The target is a DRBM domain-containing protein from Pseudomonadota, and the sequence used here may be a single domain of it. The site combines a helix face, a strand and neighbouring loops, and the binder is a 121-residue nanobody (VHH).

Target sequence: MKKADPVLNYEEFPHLCYDVVKIEKAELPSGGSNGTCYRYVVANSVSSVTGYRQGTKREVTQYCAALIVDLNLRTIPKKKV

Starting nanobody: QVQLVETGGGLVQPGGSLRLSCTASGFDIFVHRMNWVRQAPGKGLEWLSSIFAGFGYATYADSVKGRFTISRDNAKNTLYLQMNSLQPDDTAVYFCARLSGGSGDGGNNYWGQGTQVTVSS

Predicted complex (target, then binder):
Amino acid sequence: MKKADPVLNYEEFPHLCYDVVKIEKAELPSGGSNGTCYRYVVANSVSSVTGYRQGTKREVTQYCAALIVDLNLRTIPKKKV
Amino acid sequence: QVQLVETGGGLVQPGGSLRLSCTASGFDIFVHRMNWVRQAPGKGLEWLSSIFAGFGYATYADSVKGRFTISRDNAKNTLYLQMNSLQPDDTAVYFCARLSGGSGDGGNNYWGQGTQVTVSS
Repeated sequence: MKKADPVLNYEEFPHLCYDVVKIEKAELPSGGSNGTCYRYVVANSVSSVTGYRQGTKREVTQYCAALIVDLNLRTIPKKKV
Repeated sequence: QVQLVETGGGLVQPGGSLRLSCTASGFDIFVHRMNWVRQAPGKGLEWLSSIFAGFGYATYADSVKGRFTISRDNAKNTLYLQMNSLQPDDTAVYFCARLSGGSGDGGNNYWGQGTQVTVSS
């Protein structure tokens, strides 16, 4: 069984690292009246991702944390070893 | 409202250690890039370290690499700077900051009030 944890080169490419820009309560007509929804924006210097997610603010924030990890893995060059 | 409050500064002898704390309110530090920056007497601002959103990878200025360690406690919404092997030229006011780094951010920077660190025998 092999585990690979690529080392991202964020020292040379800090501008490609994603951060949350906003998470704010939103109204979403689909999903009914009892669902709490948040609009999120996650961005780096060149790109942004906007979406809506039903859940508590804590749940949506944790979703954004996972999204940042995924986006960074896809975006930031890996260090050569 | 975003607030950052630094604590933990003080007087320390050369070779000593201090740990600075920065408590954040109004946002969650684990989804933002967080920074430590210092200003020595009569000098400009010097960036020291960043911890990145998500898993918390860290970068350091060459002047502090190997001596300083940035970390965070997400449950307490608190950023830390562990400073070891302190020397007189580390004397400064130390700030934590959330600085604009994203394309859609709107450009706002948030700074704490700073905490004084004095390294002297």

Residues are numbered sequentially along each chain, without an antibody numbering scheme. At the start, the binder's CDR1 meets the target strand at Asp19 and Val20 and the helix at Thr61, Ala65 and Ile68. CDR2 reaches from that helix to target Tyr10, Pro14 and Cys17, while CDR3 rests against target Ser45.

All structures here are computed, and every gain, loss or lack of change is likewise an estimate, not a measurement. Each variant is built from and compared with the reference, meaning the best design so far. Swaps are always in the binder.

## Variant 1: T59L+G104K

Binder Thr59 in CDR2 lies against target Tyr10 and Glu11, and binder Gly104 in CDR3 grazes target Ala43. The pair of swaps is predicted to be advantageous and becomes the reference.

Leu59 keeps the Glu11 contact. Lys104 lies along target Val46 and Ser47 and forms a backbone-to-backbone hydrogen bond with Asn44, while binder Asp105 gains a hydrogen bond to target Ser48. Closer engagement of CDR3 may explain the gain, but neither swap is tested alone.

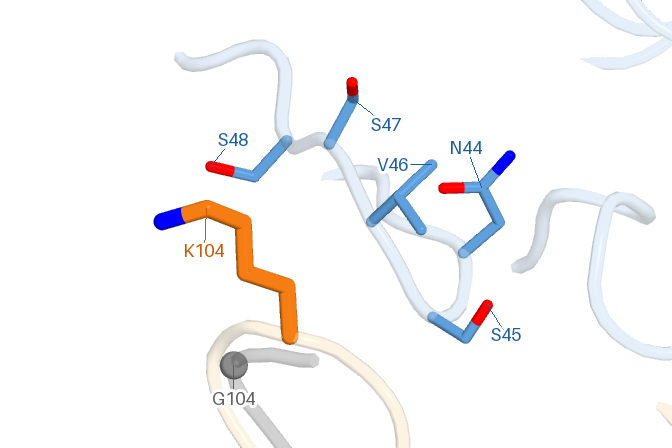
G104K near target Asn44 to Ser48, with the old side chain gray, the new one orange and target residues blue. In every panel, a dashed line is a polar contact in that particular model; the description keeps to bonds found in a majority of the models.

## Variant 2: A53M

Ala53 in the binder's CDR2 sets its methyl group against target Asp19 and Ile68. Methionine here is predicted to be severely damaging, so the reference stands. The nanobody can no longer be placed reliably on the target, plausibly because the longer side chain has no room between strand and helix.

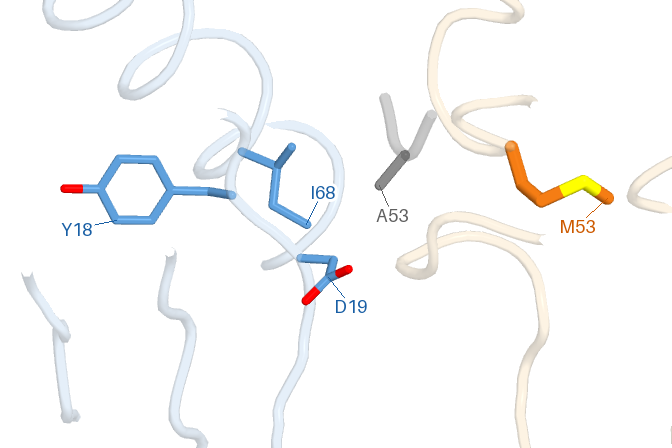
A53M, with the variant laid onto the reference pose, near target Tyr18, Asp19 and Ile68.

## Variant 3: A53W+K104A

Binder Ala53 touches target Asp19 and Ile68, and binder Lys104 engages target Asn44, Val46 and Ser47. Replacing both is predicted to be highly damaging, and neither swap is kept. No trustworthy complex emerges. Crowding by tryptophan would agree with the methionine result, though the share due to K104A cannot be separated.

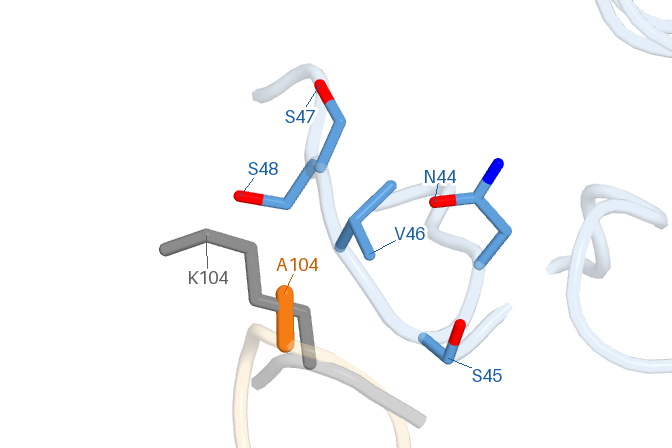
K104A beside target Asn44 to Ser48.

## Variant 4: D105Y

In CDR3, binder Asp105 touches target Val41 and hydrogen-bonds to Ser48. The swap to tyrosine is predicted to be advantageous and is carried forward.

Tyr105 spreads over target Ala43, Val46, Ser47 and Ser48, hydrogen-bonding to the backbone of Val46 and Ser47. Binder Gly101 also gains a backbone hydrogen bond with target Ser45. A broad ring with a polar tip seems to suit this loop, enough to outweigh hydrogen bonds lost from binder Tyr57 and the backbones of binder Arg33 and Lys104.

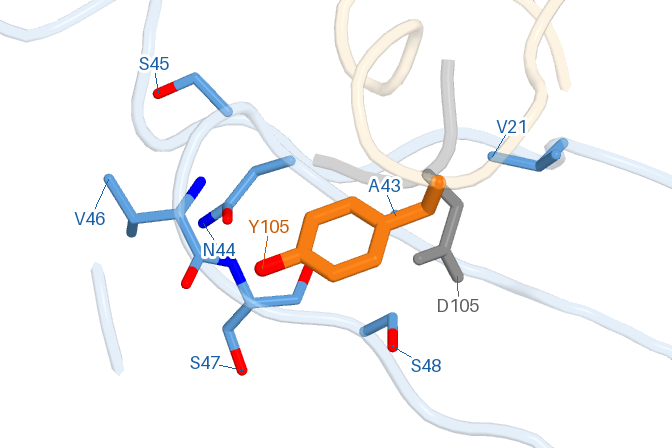
D105Y among target Val21 and Ala43 to Ser48.

## Variant 5: G54I

Binder Gly54 in CDR2 only brushes Ile68 and Val69 on the target helix. Isoleucine is predicted to be damaging and is not retained.

Ile54 reaches target Ala65 and Ile68, but binder Val31 and Ala53 lose their contact with Ile68, and binder Phe30 leaves target Thr61. The branched side chain probably props its neighbours away from the helix.

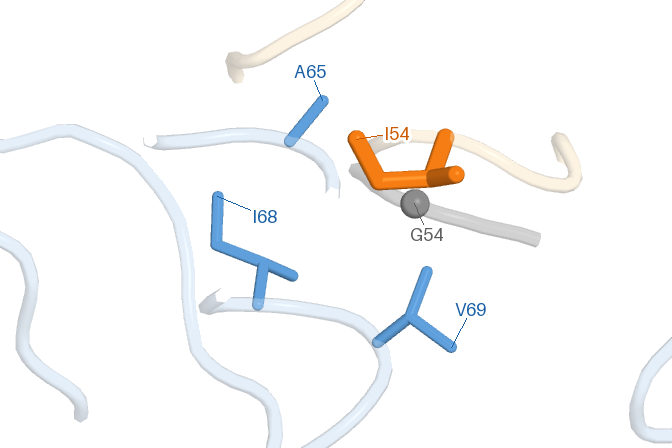
G54I facing target Ala65, Ile68 and Val69.

## Variant 6: F30H

The ring of binder Phe30 in CDR1 rests on target Thr61 and Ala65. The prediction for histidine is damaging, which leaves the reference unchanged.

His30 only skims those residues, suggesting that a smaller, more polar ring covers the helix less well. Farther away, binder Gly101 and Tyr105 lose their hydrogen bonds to target Ser45 and Ser47, respectively.

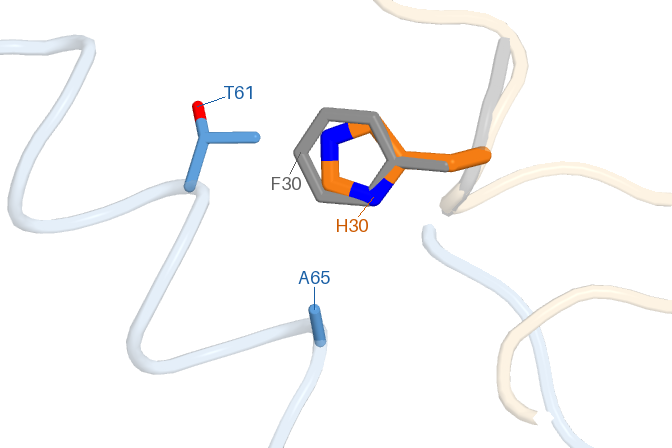
F30H beside target Thr61 and Ala65.

## Variant 7: F52R+K104N

Binder Phe52 in CDR2 nestles against target Tyr10, Pro14 and Cys17, while binder Lys104 now makes only glancing contact with target Ser45. Together the swaps are predicted to be strongly damaging and are dropped.

The model finds no dependable binding arrangement. Placing a charge on a largely nonpolar patch is the likelier cause, although K104N may contribute.

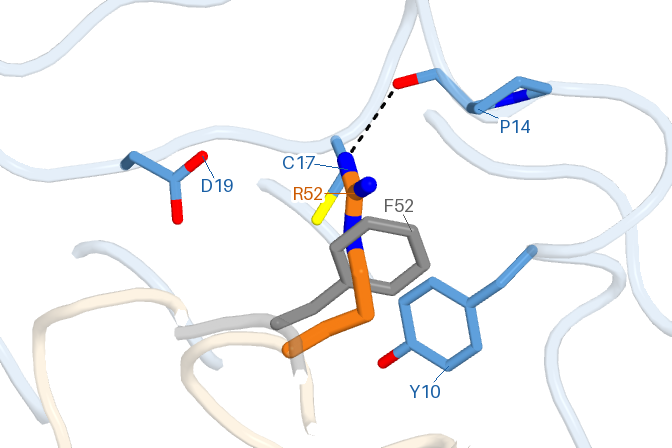
F52R near target Tyr10, Pro14, Cys17 and Asp19.

## Variant 8: V31K+A53R

Binder Val31 in CDR1 pairs its backbone with target Val20 and fits among Val20, Thr61, Ala65 and Ile68. Binder Ala53 touches target Asp19 and Ile68. This variant is predicted to be severely damaging, and the reference holds.

Its position on the target is too uncertain for contacts to be read. Long, charged side chains probably fit poorly in these close, mostly hydrophobic spaces, even with target Asp19 nearby.

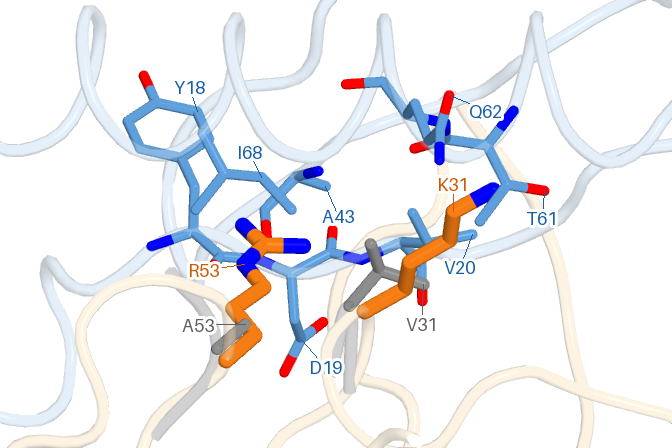
V31K+A53R, with the variant laid onto the reference pose, near target residues including Asp19, Val20, Thr61 and Ile68.

## Variant 9: Y105T

Binder Tyr105 covers target Ala43 and Val46 to Ser48 and hydrogen-bonds to the loop backbone. Shortening it to threonine is predicted to be damaging, so tyrosine stays.

Thr105 touches target Val21 instead, and binder Gly101 loses its bond with target Ser45. Binder Lys104 returns to target Val46 and Ser47, but apparently cannot replace what the ring supplies.

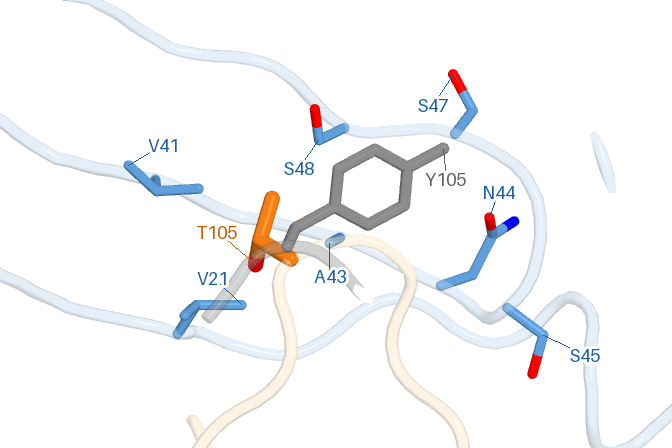
Y105T with target residues including Val21, Ala43, Ser47 and Ser48.

## Variant 10: G101T

Binder Gly101 in CDR3 shares a backbone hydrogen bond with target Ser45. Threonine is predicted to be tolerated, with no clear change, and is not adopted. Thr101 lacks that bond and merely grazes target Cys17, Asn44 and Ser45, which suggests the bond is dispensable.

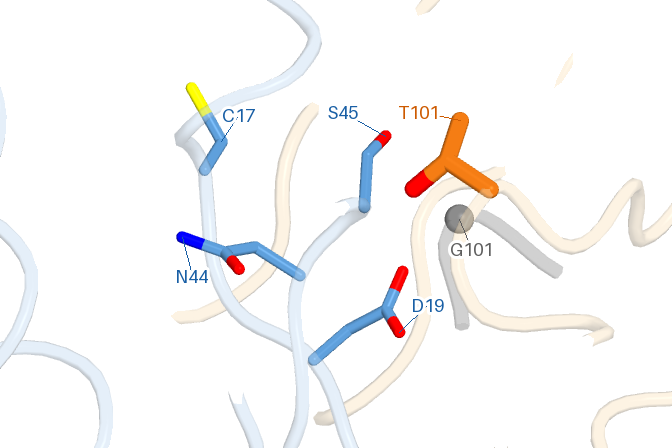
G101T near target Cys17, Asp19, Asn44 and Ser45.

## Variant 11: F55M

In the reference, binder Phe55 in CDR2 contacts target Leu8, Val69 and Leu73. The predicted effect of methionine is neutral, and the reference is kept.

Met55 finds no stable partner, and the nanobody shifts. Binder Val31 loses its backbone pairing with target Val20 but reaches Ile23, and binder Asp28 and Phe30 give up helix contacts. Binder Arg33 settles against target Cys17 and Asp19. These gains and losses may roughly cancel.

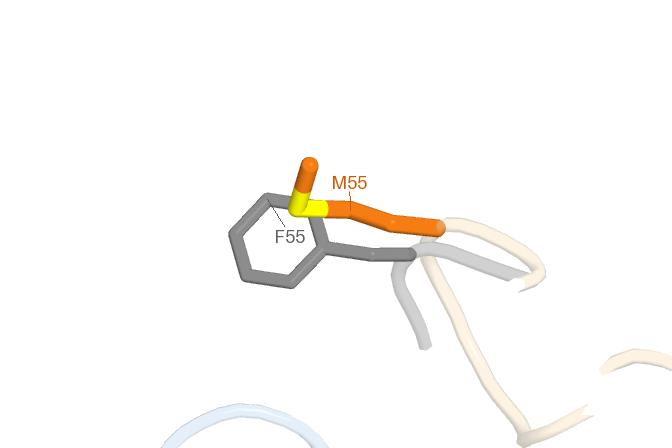
F55M, with the old binder laid onto the new pose and no target residue close enough to draw.

## Variant 12: F55N

The same binder Phe55, against target Leu8, Val69 and Leu73, now becomes asparagine. This is predicted to be advantageous, making the variant the new reference.

Asn55 trades the hydrophobic contacts for a hydrogen bond to target Tyr10. Taken with the methionine result, this suggests that the ring adds little and a short polar group serves better.

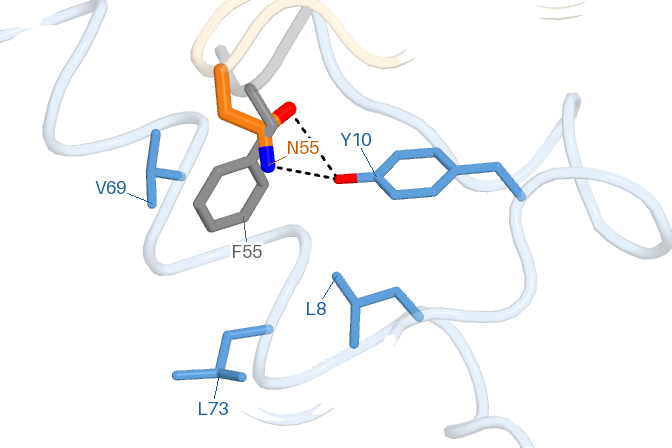
F55N with target Leu8, Tyr10, Val69 and Leu73.

## Variant 13: G54W

Binder Gly54 lies just within reach of target Ala65, Ile68 and Val69. Tryptophan is predicted to be highly damaging, and glycine remains.

Trp54 leans on target Ala65 and Val69, but binder Val31 loses target Ile68, and binder Ala53 and Gly101 lose contacts with target Asp19. As with isoleucine, added bulk appears to disturb the surrounding fit.

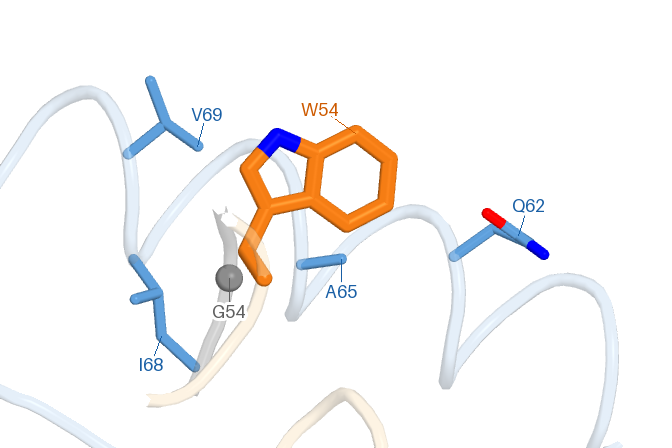
G54W facing target Gln62, Ala65, Ile68 and Val69.

## Variant 14: R33K+L59S

Binder Arg33 in CDR1 forms a salt bridge with target Asp19 and hydrogen-bonds to the backbone of Pro14 and Cys17. Binder Leu59 rests on target Tyr10 and Glu11. The two swaps are predicted to be tolerated, without displacing the reference.

Lys33 makes only a backbone hydrogen bond to target Asp19, Ser59 hardly reaches target Glu11, and binder Gly101 loses its bond to Asp19. The contacts do not explain why these losses cost so little.

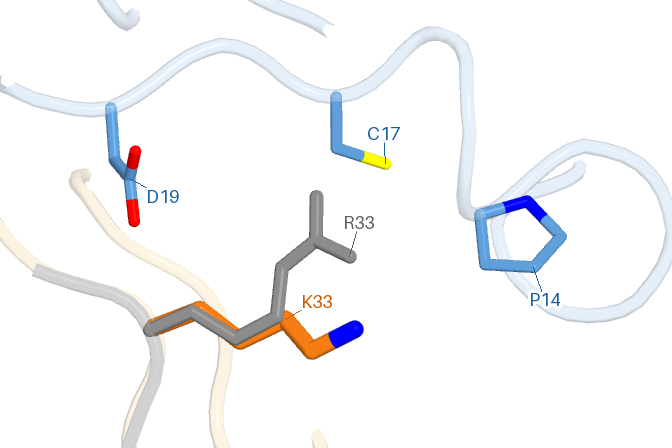
R33K near target Pro14, Cys17 and Asp19.

## Variant 15: V31F+Y105E

Binder Val31 sits between target Val20 and the helix, while binder Tyr105 covers target Ala43 and Val46 to Ser48. Changing both is predicted to be damaging, and the variant is set aside.

The nanobody docks differently, with Phe31 on target Lys57, Arg58 and Thr61. Glu105 touches target Val21 and forms a salt bridge with Lys22. These contacts seem a poor substitute for the old ones, though either swap could drive the move.

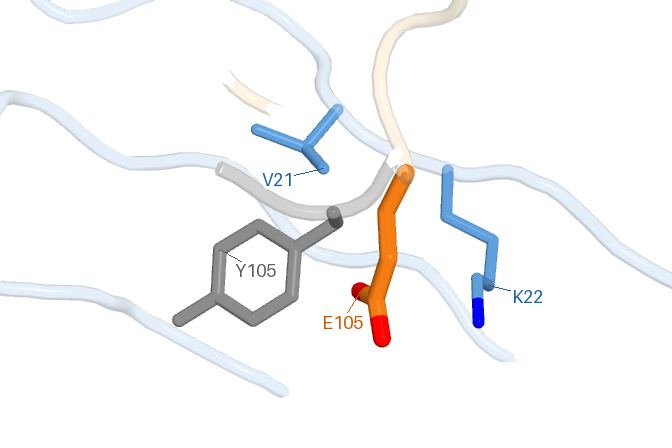
Y105E, with the old binder laid onto the new pose, near target Val21 and Lys22.

## Variant 16: S100R

Binder Ser100 in CDR3 makes marginal contact with target Asp19. Arginine is predicted to be tolerated but brings no clear benefit, so it is left out.

Arg100 forms a salt bridge with target Asp19 and touches Val21, while binder Gly101 loses its hydrogen bonds to target Asp19 and Ser45. The exchange appears to be about even.

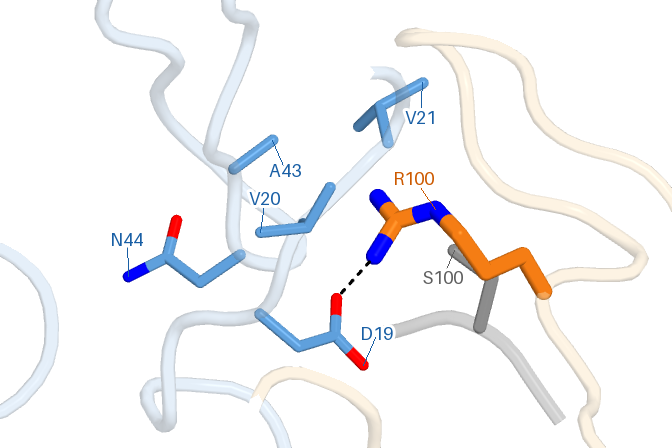
S100R among target Asp19, Val20, Val21, Ala43 and Asn44.

## The resulting design

The best design is variant 12, which carries F55N+T59L+G104K+D105Y. Together these swaps are predicted to be strongly advantageous over the start, and the interface is modelled with confidence.

Final nanobody: QVQLVETGGGLVQPGGSLRLSCTASGFDIFVHRMNWVRQAPGKGLEWLSSIFAGNGYALYADSVKGRFTISRDNAKNTLYLQMNSLQPDDTAVYFCARLSGGSKYGGNNYWGQGTQVTVSS

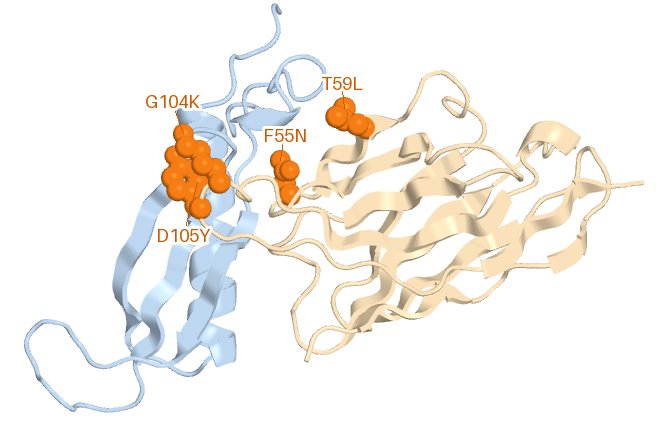
The whole final complex, with the target pale blue, the binder pale orange and side chains that differ from the start as orange spheres.

## What the target wants

The predictions favor a close, mostly nonpolar fit to the target's strand and helix. Binder Val31 bridges the two while pairing its backbone with target Val20, binder Phe30 covers the helix, and positions 53 and 54 stay small, as alanine and glycine. Binder Phe52 supplies an aromatic face for target Tyr10, Pro14 and Cys17. The evidence for positions 31 and 52 comes only from paired swaps.

Around this core, the predictions favor tyrosine at binder position 105, to cover the target loop and bond to its backbone, and asparagine at 55, to bond to target Tyr10. Binder Leu59 and Lys104 are supported only as a pair. Binder positions 33, 59, 100 and 101 show some latitude, although only positively charged residues are sampled at 33, beside target Asp19.

The changes to avoid in the binder are bulk at 53 or 54, a more polar ring at 30, loss of the ring at 105 and, probably, charge at 31 or 52. A new contact needs to be weighed against the neighbouring contacts it displaces.